# Designing a minibinder against Xenopus SLAM family member 5-like protein

The target is SLAM family member 5-like isoform X2 from Xenopus laevis. Its site combines a largely hydrophobic N-terminal helix, the following loop, and a sheet with charged residues nearby.

Target sequence: MSLGYWKLIVLTLLPYSVYSGPCGPLRNISGKEGETATLHVNATGGRYIVWVLVSGNSTNTFAETKPNSSINIRDYQYKGRVSSTNDGSLIFTHLTKKDQGIYKADVSKSDCSHFYSLRVYKSLVAEDIQMHHNRSESCNVILSCTVNERDVTISWSHTDRTGPTLHVYNVSDAGVYTCTAHNPISNASKSLTLTHICYNGD

Starting binder, 77 residues in three helices: DDDDDDDDDDRRRRRLRALLRIFKSPGELFFVIFILFMRELDDKAASGGTDEEQERYREIMQQMFALFMLFFQARQQ

Predicted complex (target, then binder):
């Protein structure tokens, strides 16, 4: 999908921004794989909520909730995987990455809808971290720290530097380098000990 | 007489009505299209190939946001 195409789409749709939009800002929900996430909605009595997955060019109405009522599941793929609270909020259980997407809560008799962005992350552990080192030239070392998961940021001990690669110059002493991987719901660390990469003078 | 123009107009109207039934307002439609596009760019920036390619996606995201703000200001005139 080209950049010029998106500029044209924005240009054609911008005049519609004068109409009522969503009930509020997009709510970003970060869920932990295998656990729960709640899409909060404040519905008053007598109202019901229609829950829609809005992804790509298609939509999927999969559930209806109502305060103090049992969830009505419209898509059997969600059976046993969603439930509701007494205020009609939607609960995902046993989250998987396939649950990720943009969701809409369409409250009856309301002129607007609520929107949620759900992303599901693995809880990071040290075993997820791949840490390596290579001597580049002379006394220089390149450390690498990677995780095969999305939205991971890498930080390094004893420095403000971030990212999967750390260049260490003129390494003359032994040292312990700790890589910490962060995602929105967890962090994990792994350490590497460098010994006598370079020895000047003695 | 011709038909192709009328058919195209009818198809456009039907598609517009269908989109409006999914969303409560044109403002919601614009919001969702923008959010879906930004999510796609964020996904590509997170896992889309080389570091250079990922930075390019971040630059596109910044350009899209700037373009949105420009057209909002232009409409004020």
């Amino acid at each position: 999908m080209s950049l010029g195409y998106w500029k044209l789409i924005v240009l054609t749709l911008l005049p519609y921004s004068v109409y009522s939009g969503p009930c509020g800002p997009l709510r970003n929900i970060s869920g932990k794989e295998g656990e729960t996430a709640t899409l909060h909605v404040n519905a008053t009595g007598g109202r019901y909520i229609v829950w829609v997955l809005v992804s790509g060019n298609s939509t999927n109405t999969f559930a209806e909730t109502k305060p103090n009522s049992s969830i009505n599941i419209r898509d059997y793929q969600y059976k046993g995987r969603v439930s509701s609270t007494n205020d009609g909020s939607l609960i995902f259980t046993h989250l998987t990455k396939k649950d990720q997407g943009i969701y809409k809560a369409d409250v009856s008799k309301s002129d607007c809808s609520h929107f949620y962005s759900l992303r599901v992350y693995k809880s990071l552990v040290a075993e997820d971290i791949q840490m390596h080192h290579n001597r580049s030239e002379s006394c220089n070392v390149i450390l690498s720290c990677t995780v095969n998961e999305r939205d991971v940021t890498i930080s390094w001990s004893h420095t403000d530097r971030t990212g999967p690669t750390l260049h260490v110059y003129n390494v003359s002493d032994a040292g312990v380098y700790t890589c910490t991987a962060h995602n929105p719901i967890s962090n994990a660390s792994k350490s590497l000990t460098l010994t006598h990469i370079c020895y000047n003078g003695d | 007489d011709d038909d192709d123009d009328d058919d195209d107009d009818d198809r456009r109207r039907r598609r517009l009505r269908a989109l409006l039934r999914i969303f409560k307002s044109p403002g919601e439609l614009f919001f969702v299209i923008f959010i879906l596009f930004m999510r796609e760019l964020d996904d590509k920036a997170a896992s889309g190939g080389t570091d250079e390619e990922q930075e390019r996606y971040r630059e596109i995201m910044q350009q899209m946001f700037a373009l949105f703000m420009l057209f909002f200001q232009a409409r004020q005139q």

All structures and binding effects here are computed rather than measured, and may be mistaken. Replacements are always in the binder, each made on the current lead, the best design so far.

## Trial 1

Problem: Binder E28 hydrogen-bonds to target S113, and binder F71 touches target L14. Is E28A with F71D beneficial, detrimental or neutral?

Solution: Detrimental, by prediction. No reliable pose emerges. Lost hydrogen bonds or a charge beside leucine could be responsible.

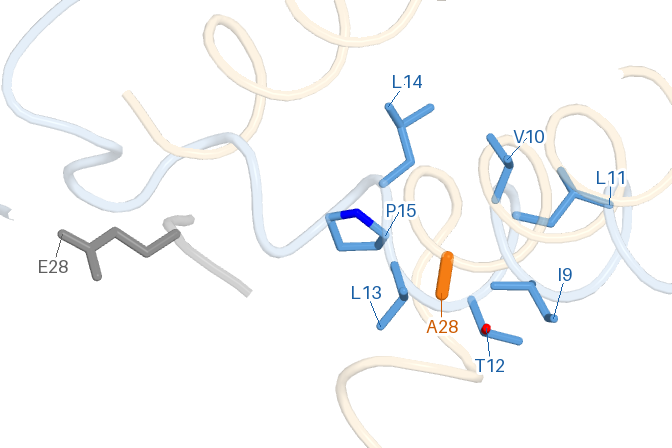
E28A on the earlier pose near target residues I9 to P15, with the old side chain gray, the new orange and the target blue. Here and below, any dashes link polar atoms that lie close in one sampled model; some don't hold up in repeat predictions, and the text doesn't count them.

## Trial 2

Problem: What happens to affinity when F71M alone replaces the ring resting on target L14?

Solution: Predicted affinity falls, and the binder's placement is uncertain. This position may need a broad hydrophobic ring.

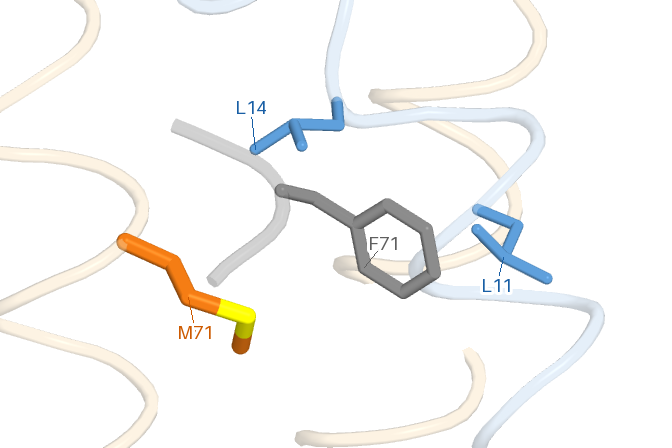
F71M on the earlier pose, beside target L11 and L14.

## Trial 3

Problem: Binder M69, in helix 3, has no consistent target contact. Does M69Q make a weaker binder?

Solution: No, a far stronger one is predicted, and it becomes the current lead. Q69 also lacks steady contacts, so the effect is probably indirect. The pose shifts: binder E28 gains a salt bridge to target K104, while binder F30 and V32 reach target Y16 and V54, respectively.

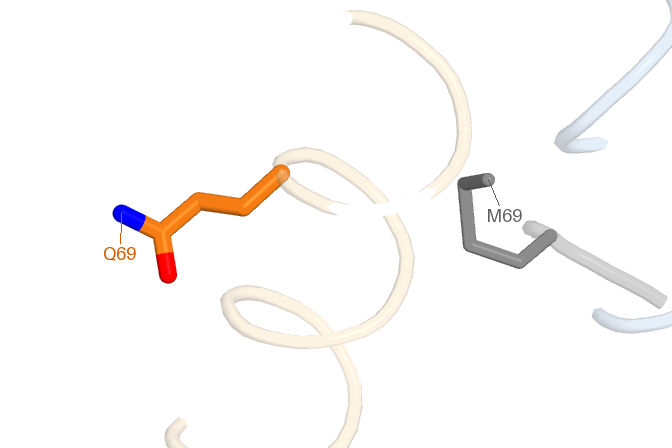
M69Q, with the old binder on the new pose and no target residue close enough to draw.

## Trial 4

Problem: Binder R39, in helix 2, lies against target G101, I102 and R119 and hydrogen-bonds to S117 and the L118 backbone. Is R39F deleterious?

Solution: Yes, severely so in the prediction. No dependable pose results, though phenylalanine's inability to make those hydrogen bonds may contribute.

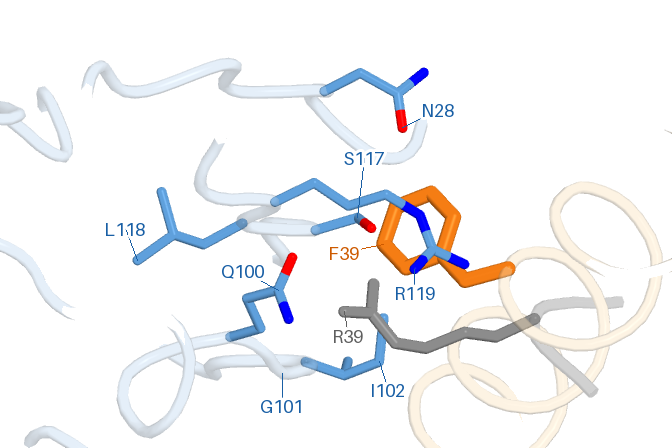
R39F on the earlier pose, near target I102, S117 and R119.

## Trial 5

Problem: Binder L36, in helix 2, touches target S55 and I102; binder M61, in helix 3, has no steady partner. Is L36V with M61V tolerated without loss of affinity?

Solution: Yes, and predicted affinity even improves, making this the current lead. V36 keeps only target I102, and binder A46 now meets target R150. Smaller side chains may ease the fit, but neither replacement can be credited alone.

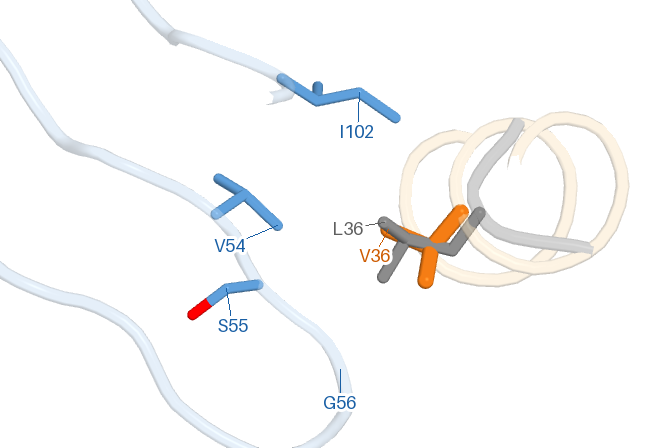
L36V beside target V54, S55 and I102.

## Trial 6

Problem: Binder R12, in helix 1, makes no lasting contact, while binder M64, in helix 3, rests on target W6. How does R12F with M64R compare with the current lead?

Solution: It falls far short in predicted affinity. In a shifted pose, F12 reaches target Y5, L8 and I9, but R64 leaves target W6. Losing methionine's packing against tryptophan may outweigh the added contacts.

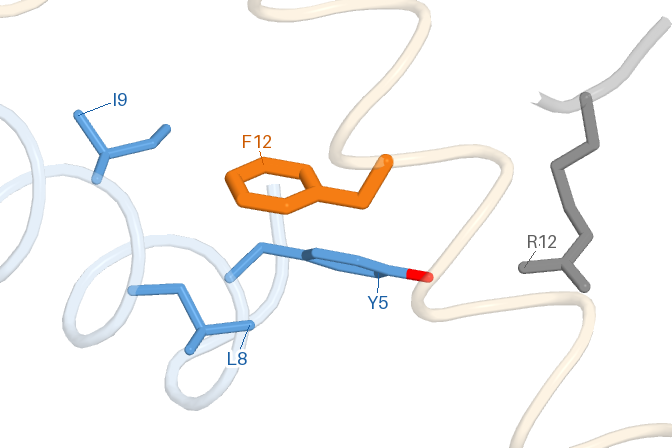
R12F near target Y5, L8 and I9, with the old binder on the new pose.

## Trial 7

Problem: In the current lead, binder R39 still hydrogen-bonds to target S117 and L118. Choose a label for R39F here: beneficial, detrimental or neutral.

Solution: Neutral, by prediction, and it is not kept. F39 contacts target Q100, G101, I102 and R119, and its backbone hydrogen-bonds to the last. Packing and reduced charge repulsion may offset the lost bonds, although trial 4 suggests this depends on the surrounding sequence.

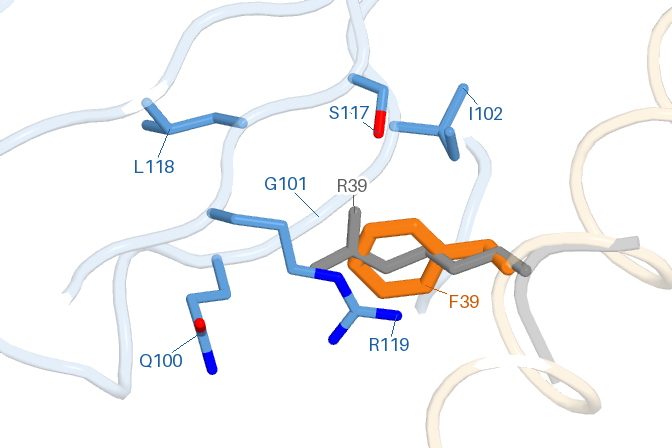
R39F among target Q100, G101, I102 and R119.

## Trial 8

Problem: In helix 2, binder F31 touches target P22 and F115, and binder D42 forms salt bridges with target R119 and R150. What happens to affinity with F31Y and D42E?

Solution: Predicted affinity holds about steady, and the current lead stays. Y31 adds a hydrogen bond to the target L26 backbone, while E42 loses target R150. Gain and loss may cancel.

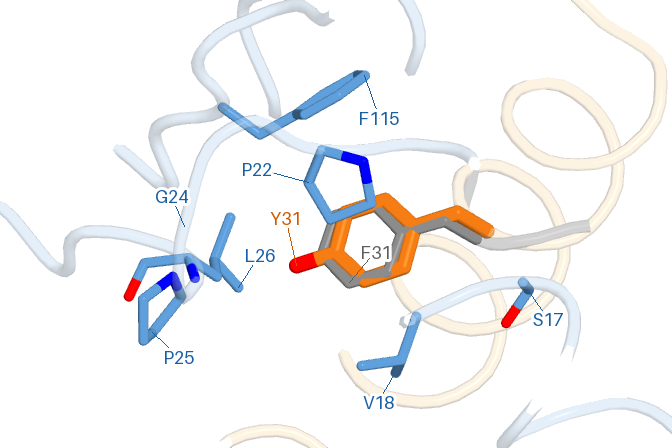
F31Y near target P22, L26 and F115.

## Trial 9

Problem: In helix 3, binder Y57 has no stable contact, while binder F72 covers target V18, P22, G24 and P25. Do Y57L and F72Y weaken binding?

Solution: Yes, modelled binding is far weaker. L57 gains no partner, Y72 keeps only target P22 and G24, and binder E28 loses its salt bridge. The hydroxyl may suit this nonpolar patch poorly, though Y57L could also matter.

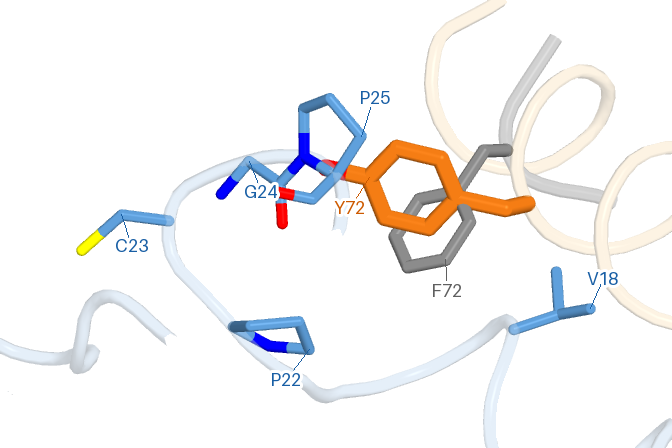
F72Y beside target V18, P22, G24 and P25.

## Trial 10

Problem: Binder I60, in helix 3, touches target W6, and binder F72 sits on the patch around target P22. Is I60F with F72H deleterious?

Solution: Yes, the predicted loss is large. F60 reaches target L3, W6 and K7, but H72 retains only target G24 and P25. The smaller, more polar histidine or the bulkier F60 may disturb the fit.

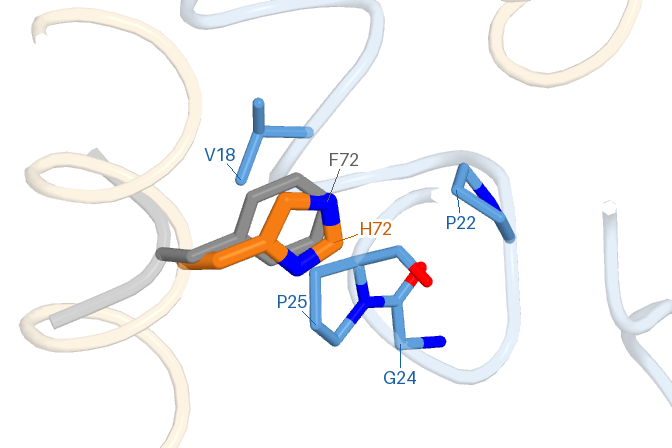
F72H near target V18, P22, G24 and P25.

## Trial 11

Problem: Binder D9, in helix 1, has no regular target partner; binder R39 bonds to target S117 and L118. Is D9L with R39F tolerated?

Solution: No, much predicted affinity is lost. F39 sits much as in trial 7, but binder K24 and S25 lose hydrogen bonds to the target backbone. Since R39F alone is neutral on this lead, D9L or the combination seems responsible. L9 has no steady contact to explain why.

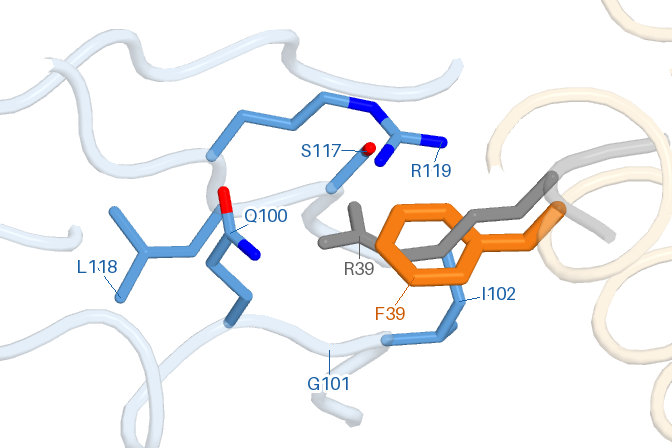
R39F beside target G101, I102 and R119.

## Trial 12

Problem: Binder M64 contacts target W6, and binder F72 spans target V18, P22, G24 and P25. How does M64R with F72Y compare with the current lead?

Solution: Its computed affinity falls far below. The binder shifts, R64 loses target W6, and Y72 moves to target G21 and P22, hydrogen-bonding to the latter's backbone. That bond apparently cannot make up for the lost packing.

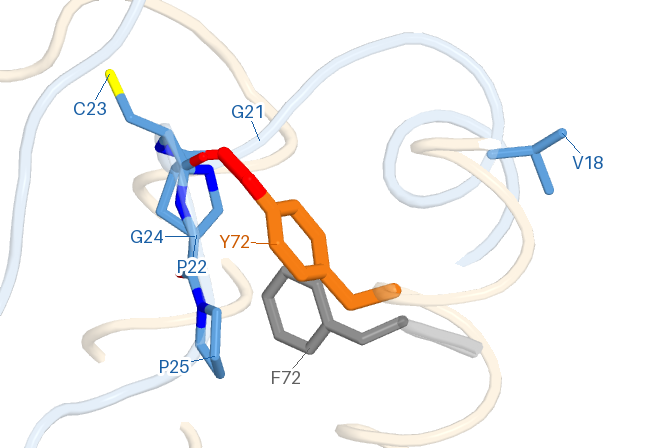
F72Y near target V18, G21 and P22.

## Trial 13

Problem: Binder I60 leans on target W6, and binder F72 on the target's P22 patch. Is I60R with F72I beneficial, detrimental or neutral?

Solution: Strongly detrimental, by prediction. The pose changes, and neither new side chain holds a target contact. Added charge at position 60 and shorter reach at 72 are both plausible causes.

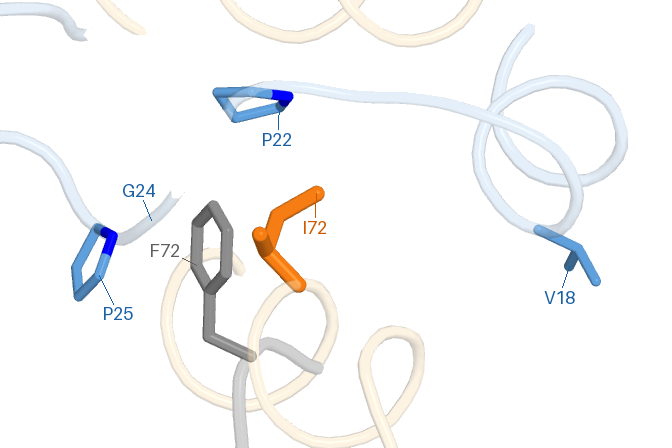
F72I with target V18, P22, G24 and P25.

## Trial 14

Problem: Binder G27, early in helix 2, just grazes target Y16, S17, S20 and G21. What does G27E do to affinity?

Solution: Expected affinity falls. In an altered pose, E27 only brushes target P22, and binder S25 loses its hydrogen bond to the target S20 backbone. There may be too little room for glutamate.

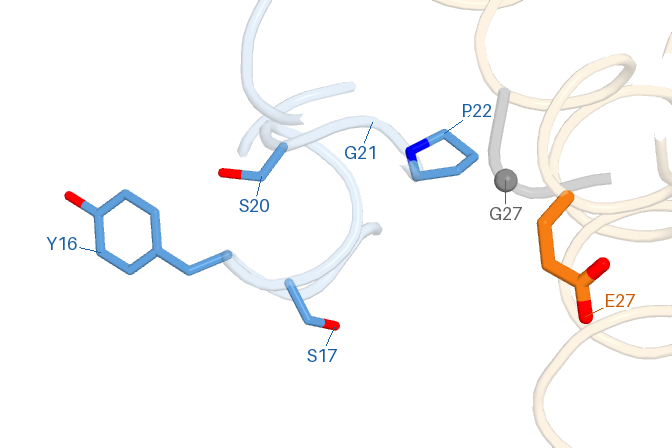
G27E near target Y16, S17, S20, G21 and P22.

## Trial 15

Problem: Binder M64 lies against target W6. Does M64R alone make a weaker binder?

Solution: Yes, far weaker in the prediction. R64 still touches target W6, but the pose shifts and binder E28 loses its salt bridge. Charged arginine seems a poor substitute beside this hydrophobic helix, which could also account for trials 6 and 12.

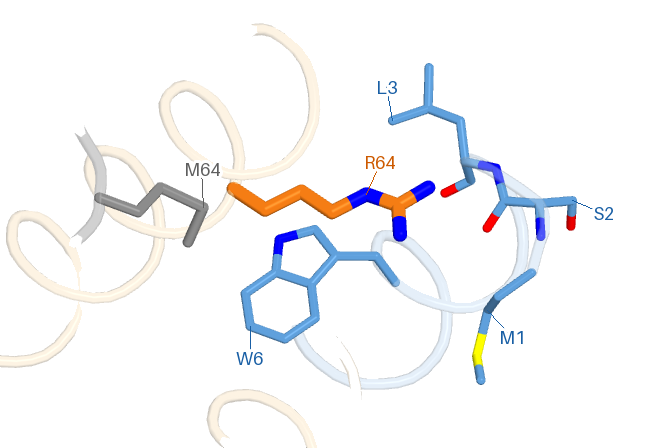
M64R near target L3 and W6, with the old binder on the new pose.

## What the target wants

The best design comes from trial 5. It carries L36V, M61V and M69Q and is predicted to bind far better than the start.

Final sequence: DDDDDDDDDDRRRRRLRALLRIFKSPGELFFVIFIVFMRELDDKAASGGTDEEQERYREIVQQMFALFQLFFQARQQ

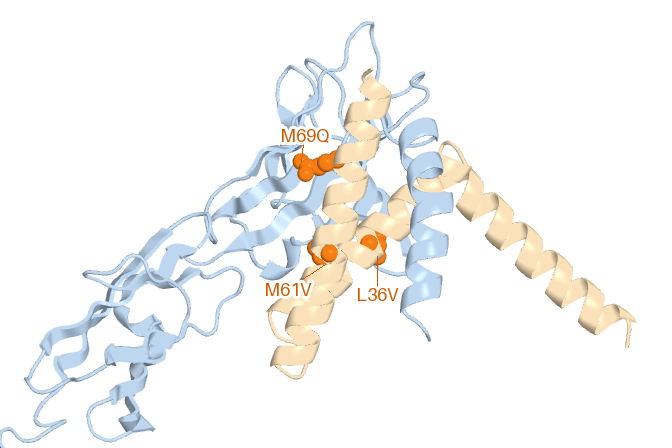
The final complex, with the target pale blue, the binder pale orange and the side chains changed by L36V, M61V and M69Q as orange spheres.

Along the target's N-terminal helix and loop, the predictions favor hydrophobic binder residues: I60 and M64 against target W6, F71 against target L14, and F72 against target V18 and P22. Binder F30, F34 and F68 extend this surface, while V32, I35 and V36 cover the sheet around target I102 and F115.

Complementary charges border the modelled interface. Binder K24 pairs with target D106, binder E28 with target K104, and binder D42 and D43 with target R119 and R150. Binder R39 gives way to phenylalanine without predicted loss in only one setting, so arginine is the safer choice.

The predictions also favor glycine at binder position 27, glutamine at 69 and the valine pair at 36 and 61. They disfavor arginine at 64 and every tested variant lacking F71 or F72, although F72 is never replaced alone. Positions without steady target contact deserve attention too, since they can change how the whole binder sits.